Interviewer: The target is a DUF1818 domain-containing protein from Cyanobacteriota: MKQKVLEGNGWRLGWNPEADNFRGLIAGPDWALELTAAELKDFCRLARQLDSTMNAMTVQLVDEERLSCEQETQIVWLEAEGFPTCYGLRFILLTGRKCEGEWPPDVVPQLISALDQLPFRDL

The starting binder is a nanobody: QVQLQESGGGLVQPGSSLRLSCAASGFTFSDYFMAWVRQAPGKGPEWVSSIAGDGSIKWYATSVKGRFSISRDNPSKTLYLQMNSLRPEDSAVYYCARGSSPGEIGGLAYRGQGTQVTVSS

In silico complex, binder last:
């Protein structure tokens, strides 16, 4: 069995390599979306990149400055918004489904930390 | 020698649009984060927006998100700031800056001479 589901308060991440099309799952406090492998891989890569760049902004900005950082591929758009040390995360599928979801700032640190535990580490 | 030259400022009414440009030379443009920083009279520099070397990641101060759009054209070594829905509080000298990190303010190694944007009702 290769299926894995990680969860915490306000988030879930799932990976099922045996599924035909929608092998990935992301979920927030009151929503869940099934993702293709490509969509989940792009989400994971962008989320790590945005977290890293938000942390880098902490050194350069005044504490009270709110900011938005966004990045996209052809299939996933991702935005971190808030303060460098306390930001929410919003995701949008750019494919025909056009689904979206978001995580509040208190959820984001555990979500980001959990991305490394998914069994496809080349993301 | 590193050179950055801003242009496109002007005097406009609230709600107007302006597009700022920054011509860069003297360095490998695509290797560096680029930023727009603005400074109003009597105030310190305020970071506005940044863009990664390949254009893949963009940052905005929340005060300008949704109104301003940063972009770059690496072949022409040009940085842009599209400013829409301008407000009087956007009035400042706008500087193009090269940085080693996305949020570098006040410690930026290089910036141009600036272009004045004045929004008056």
């Amino acid at each position: 069995m290769k299926q894995k589901v990680l969860e915490g308060n306000g988030w879930r991440l799932g990976w099922n390599p045996e599924a035909d099309n929608f092998r990935g799952l992301i979920a927030g406090p009151d929503w869940a979306l099934e993702l293709t492998a490509a969509e989940l891989k792009d989400f994971c890569r962008l989320a790590r990149q945005l977290d890293s760049t938000m942390n880098a902004m902490t050194v350069q900005l005044v504490d009270e400055e709110r900011l938005s950082c966004e990045q996209e591929t052809q299939i996933v758009w991702l935005e971190a918004e808030g303060f460098p040390t306390c930001y929410g995360l919003r995701f949008i599928l750019l494919t025909g489904r056009k689904c979206e979801g978001e995580w509040p700032p208190d959820v984001v640190p555990q979500l980001i930390s959990a991305l490394d535990q998914l069994p496809f580490r080349d993301l | 020698q590193v050179q950055l030259q801003e242009s496109g400022g002007g005097l406009v009414q609230p709600g107007s649009s302006l597009r700022l440009s920054c011509a860069a030379s003297g360095f490998t443009f695509s290797d560096y984060f680029m930023a727009w920083v603005r400074q109003a009279p009597g105030k310190g520099p305020e970071w506005v927006s940044s863009i990664a070397g390949d254009g893949s990641i963009k940052w905005y101060a929340t005060s300008v998100k949704g109104r301003f759009s940063i972009s770059r054209d690496n072949p022409s070594k040009t940085l842009y700031l599209q400013m829409n829905s301008l407000r009087p509080e956007d009035s400042a000298v706008y500087y193009c800056a090269r940085g080693s990190s996305p949020g570098e303010i006040g410690g930026l190694a290089y910036r141009g001479q600036g272009t004045q944007v004045t929004v008056s009702s």

Where does it sit?

Designer: Along a target strand and a neighbouring helix. Numbering sequentially along each chain, binder K58, Y60 and T62 pair backbones with target E70, S68 and R66. Binder W47, W59 and P102 gather around target M57, and binder K65 forms salt bridges with target E70 and E79. All structures and outcomes here are computed, and none is backed by experiment.

Interviewer: Does I57K with E104Y enhance binding?

Designer: No, it reduces predicted binding. In CDR2, I57 rests on target Q71, while E104 in CDR3 grazes target Q60. The mutant cannot be placed reliably, and neither substitution can be blamed alone.

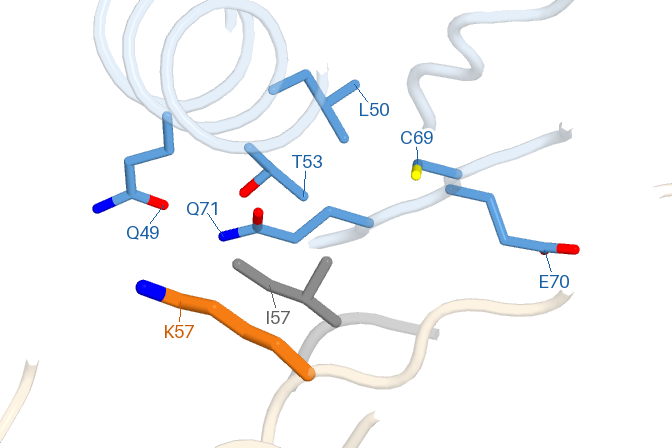
I57K near target T53, C69 and Q71, with the old side chain gray, the new one orange and target residues blue. Only one of the repeated predictions is pictured each time, with dashes for its possible hydrogen bonds; a bond that most other predictions lack is treated as absent in the text.

Interviewer: Does S56D with W59Y raise, lower or preserve binding?

Designer: Lowers it, in the prediction. In CDR2, S56 skims target E70, Q71 and E72, and W59 covers target T53, M57 and C69. The new contacts are uncertain, but aspartate may repel the glutamates, or tyrosine's hydroxyl may suit that largely nonpolar patch poorly.

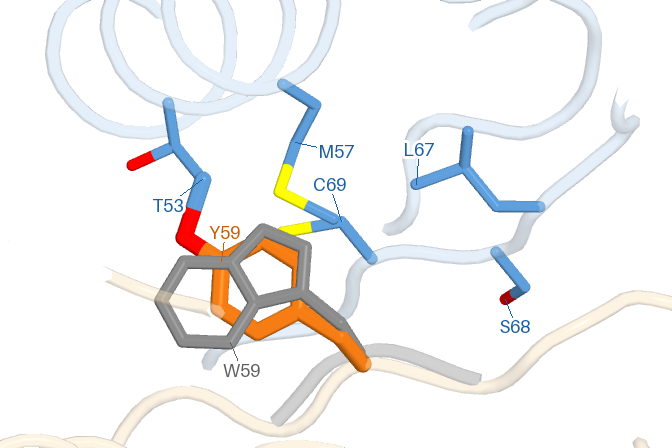
W59Y beside target T53, M57, L67 and C69.

Interviewer: What's the likely effect of P102S?

Designer: Likely a loss in binding. This CDR3 proline leans on target M57, and serine yields no dependable arrangement. It may cost both nonpolar contact and loop stiffness.

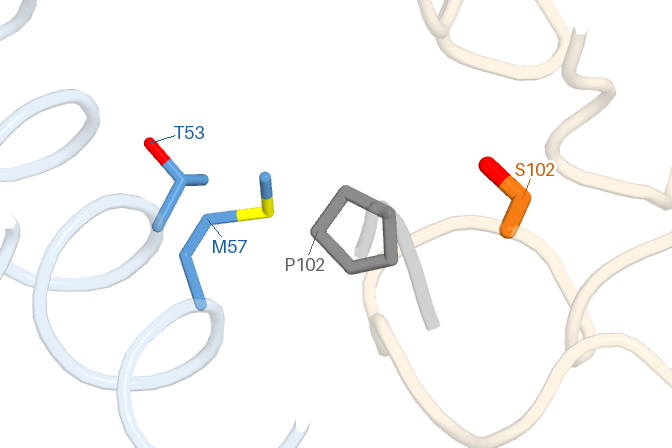
P102S laid onto the earlier design's pose, with target T53 and M57.

Interviewer: If K58I and G107P were the only differences, would binding remain the same?

Designer: No, it is predicted to increase, so both enter the running best. In CDR3, P107 meets target V59, where glycine has no stable contact. In CDR2, I58 only brushes the strand, without K58's backbone bond to target E70. Binder S50 and G106 gain hydrogen bonds to target Q60, and I105 replaces P102 against target M57. CDR3 seems to resettle, though neither substitution can take sole credit.

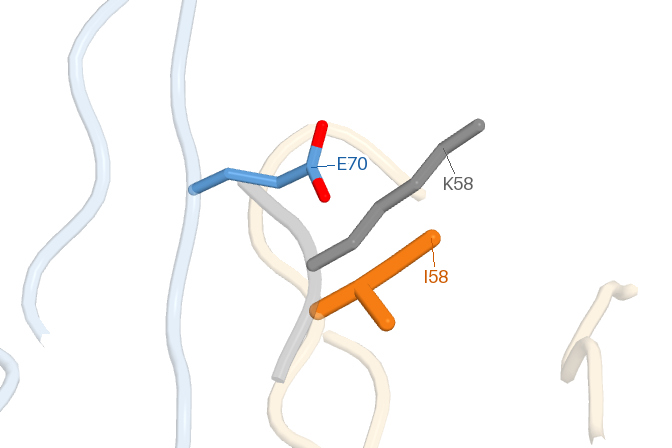
K58I next to target E70.

Interviewer: Tell me plainly whether W59N with G106N helps or harms.

Designer: Harms predicted binding, badly. W59 lies against target T53, M57, L67 and C69, and the G106 backbone bonds to target Q60. The mutant has no trustworthy placement. Lost nonpolar cover or a distorted CDR3 could be responsible.

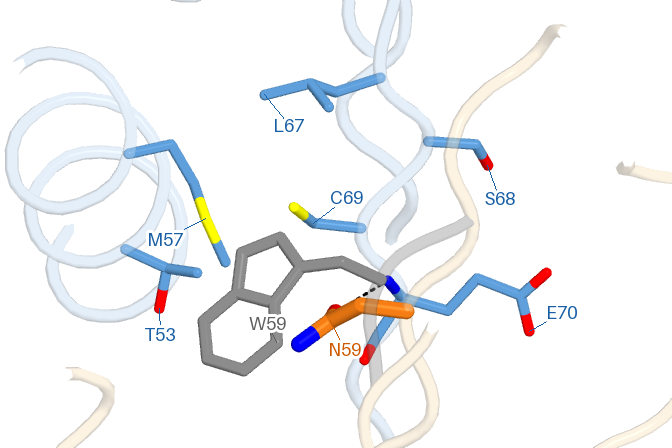
W59N among target T53, M57, L67 and C69.

Interviewer: Does P107Q enhance binding?

Designer: No, it sharply reduces modelled binding. Proline sits against target V59, whereas glutamine leaves the docking uncertain. The ring may hold CDR3 in a shape that a flexible residue cannot maintain.

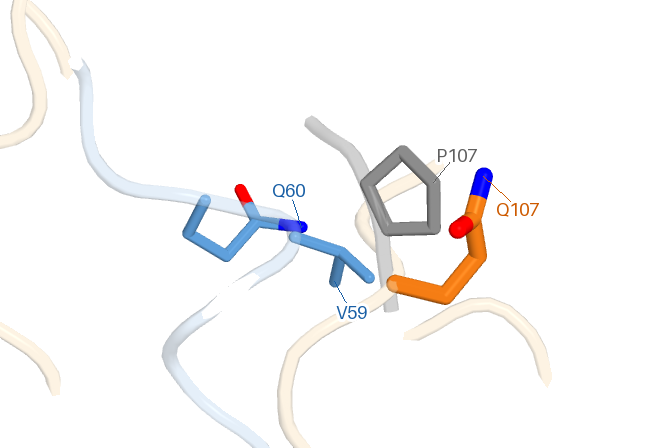
P107Q with target V59 and Q60.

Interviewer: Does I105Y raise, lower or preserve binding?

Designer: Lowers it greatly, as computed. This CDR3 isoleucine nestles against A56, M57 and Q60 on the target helix. Tyrosine gives no convincing complex, perhaps because its ring is too bulky.

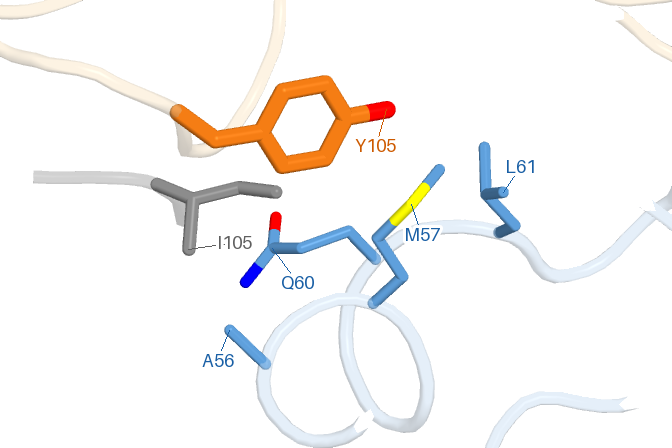
I105Y beside target A56, M57, Q60 and L61.

Interviewer: What's the likely effect of G106P?

Designer: Likely a loss. Proline touches target Q60 but gives up glycine's backbone hydrogen bond to it. Binder S50 also loses its bond to Q60, I105 leaves target M57, and T62 trades packing on target L67 for a hydrogen bond. Proline's restricted backbone, which lacks an amide hydrogen, probably fits this spot poorly.

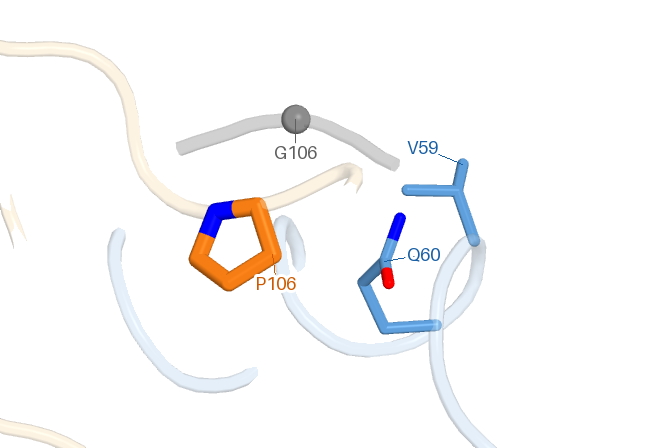
G106P near target V59 and Q60.

Interviewer: If I57N were the only difference from the running best, would binding remain the same?

Designer: No, it is expected to decrease. I57 now lightly touches target Q49, T53, C69 and Q71, while asparagine both packs against Q71 and hydrogen-bonds to it. The contacts don't explain the loss.

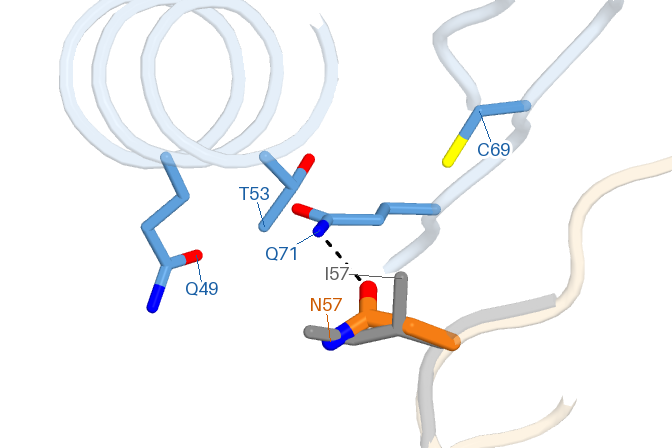
I57N with target Q49, T53, C69 and Q71.

Interviewer: Plainly, does P107V with L108Y help or harm?

Designer: Harms, by a wide predicted margin. These CDR3 neighbours rest on target V59 and Q60 respectively, and the mutant's contacts can't be trusted. Losing the proline ring may matter again, but tyrosine's bulk could too.

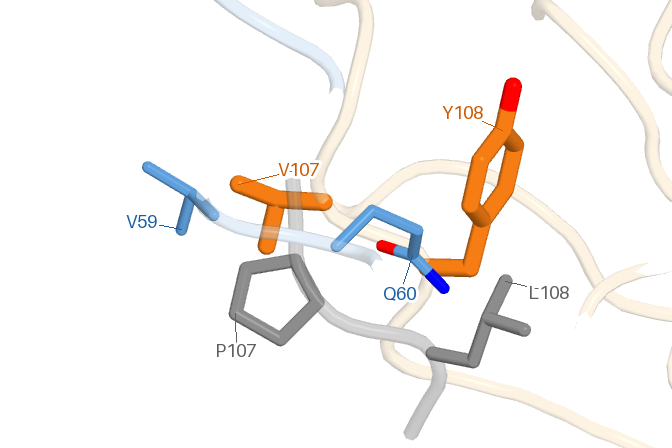
P107V and L108Y beside target V59 and Q60.

Interviewer: Does I105H enhance binding?

Designer: No, predicted binding falls steeply. Isoleucine's fit against target A56, M57 and Q60 gives way to an unresolved interface. Together with tyrosine, this suggests that flat rings bearing polar groups suit the helix less than an aliphatic side chain does.

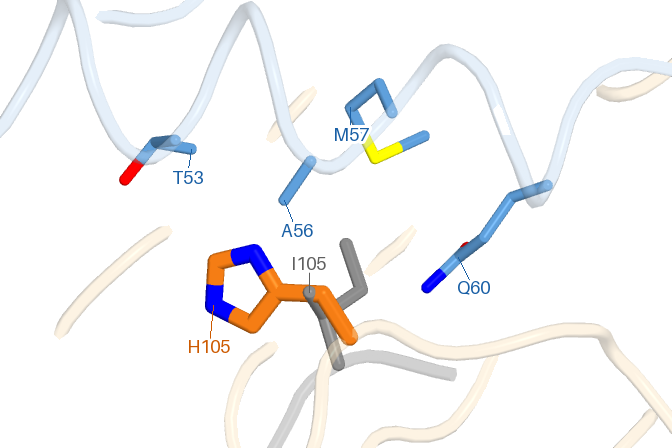
I105H near target T53, A56, M57 and Q60.

Interviewer: Does L108S raise, lower or preserve binding?

Designer: Lowers it severely, in the model. Leucine lies against target Q60, and with serine no clear binding mode emerges. A small polar residue may leave this stretch of CDR3 poorly supported.

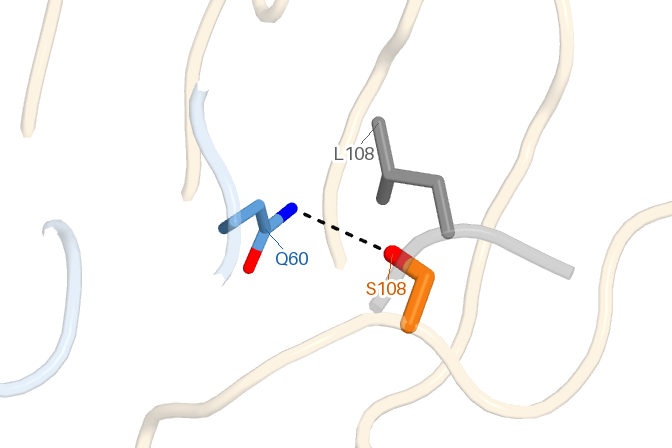
L108S next to target Q60.

Interviewer: What's the likely effect of A35L?

Designer: Likely a large loss. This CDR1 alanine only just reaches target Q60, and the leucine mutant has no reliable fit. The larger side chain may crowd Q60 or the binder's own CDR3.

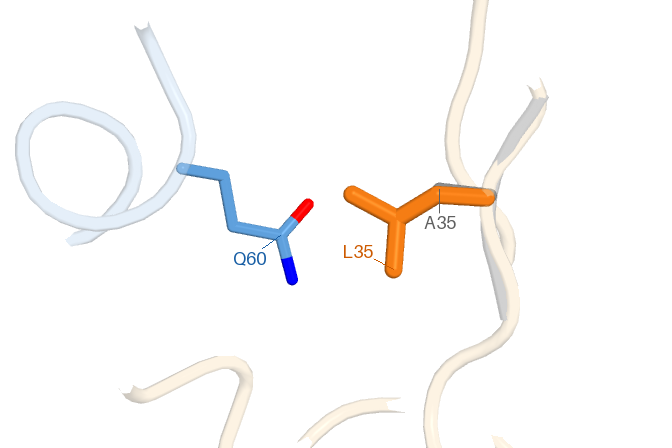
A35L laid onto the earlier design's pose, with target Q60.

Interviewer: With only A52K and A109G changed, would binding remain the same?

Designer: No, computed binding decreases. Neither alanine, in CDR2 and CDR3 respectively, consistently touches the target. K52 grazes target Q49, G109 stays clear, and binder F33 gains contact with target Q60. Nothing there accounts for the drop.

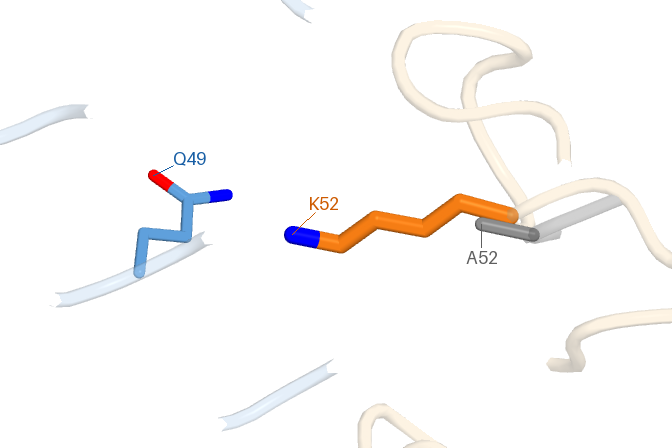
A52K near target Q49.

Interviewer: Tell me plainly whether W59I helps or harms.

Designer: Helps, by prediction, and it joins K58I and G107P in the running best. Isoleucine contacts target T53, M57, L67 and C69 just as tryptophan does, while binder P107 comes off target V59. The partners alone don't explain the gain, but a compact, strand-favoring hydrophobic residue may fit them more comfortably.

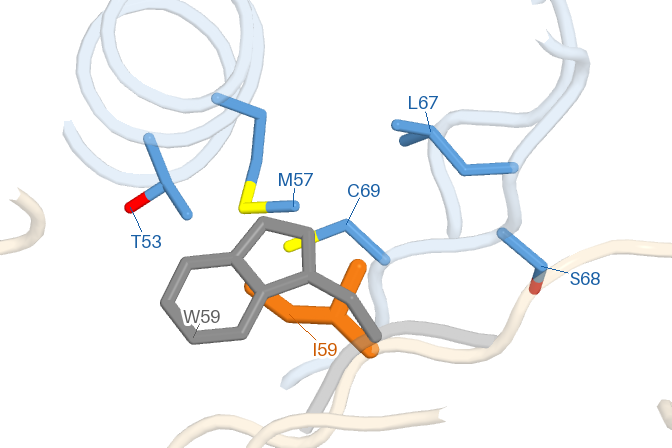
W59I among target T53, M57, L67 and C69.

Interviewer: Does L108P enhance binding?

Designer: No, modelled binding is about unaltered, so L108 stays. Proline gives up leucine's contact with target Q60, and binder K65 is no longer close to the like-charged target R90. Those effects may offset each other, or proline may support the loop as serine cannot, although the serine mutant still carries W59.

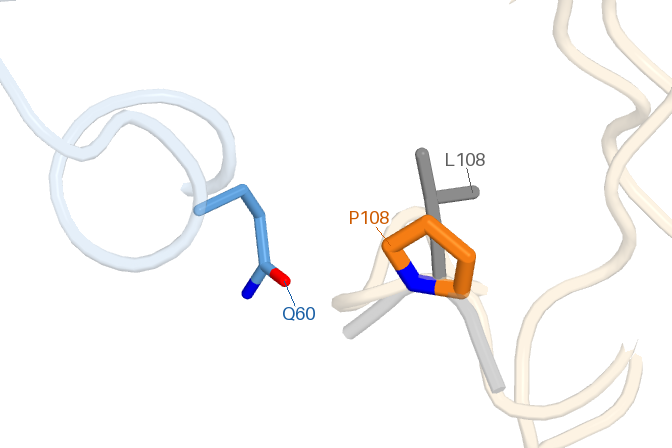
L108P beside target Q60.

Interviewer: Does G99D raise, lower or preserve binding?

Designer: Raises it, as predicted, and D99 is carried forward. Glycine at this CDR3 position makes no lasting contact, whereas aspartate hydrogen-bonds to target Q60, whose amide is a good partner for a carboxylate. Binder K65 also moves clear of target R90, but that happens with L108P without a gain, so the new bond seems the likelier cause.

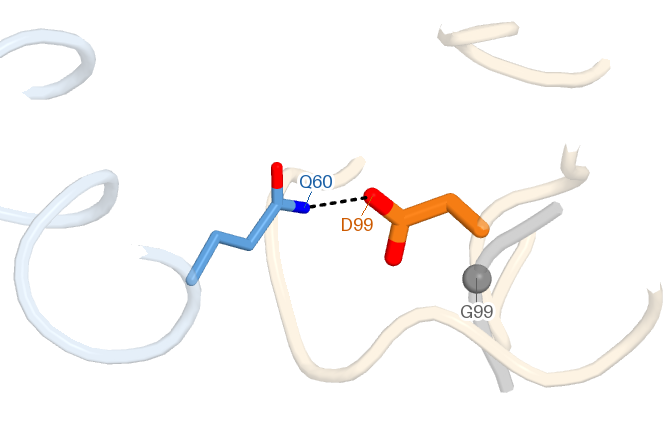
G99D with target Q60.

Interviewer: Which design is best overall?

Designer: The one with K58I, W59I, G99D and G107P. It is predicted to bind far better than the start, with a confidently modelled interface in which I58 makes the backbone bond to target E70. Its sequence is: QVQLQESGGGLVQPGSSLRLSCAASGFTFSDYFMAWVRQAPGKGPEWVSSIAGDGSIIIYATSVKGRFSISRDNPSKTLYLQMNSLRPEDSAVYYCARDSSPGEIGPLAYRGQGTQVTVSS

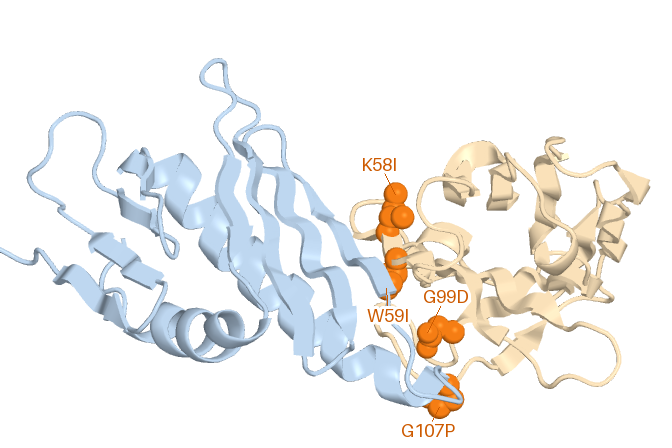
The whole final complex, target pale blue and binder pale orange, with side chains that differ from the start as orange spheres.

Interviewer: So what does this target want from a binder?

Designer: The predictions favor three features. One is backbone pairing from binder positions 58, 60 and 62 to target E70, S68 and R66, supported by a salt bridge from K65 to target E79. Another is nonpolar cover around target M57 and L67, from W47 and isoleucines at 59 and 105. The third is a close surround for target Q60, with hydrogen bonds from D99 and the G106 backbone, and L108 alongside, although proline is tolerated at 108.

They also favor keeping the binder's I57, a small A35 and P107, the last perhaps for loop shape. They disfavor tyrosine or histidine at 105, proline at 106, serine at 102 or 108, and asparagine at 57, even though that adds a hydrogen bond.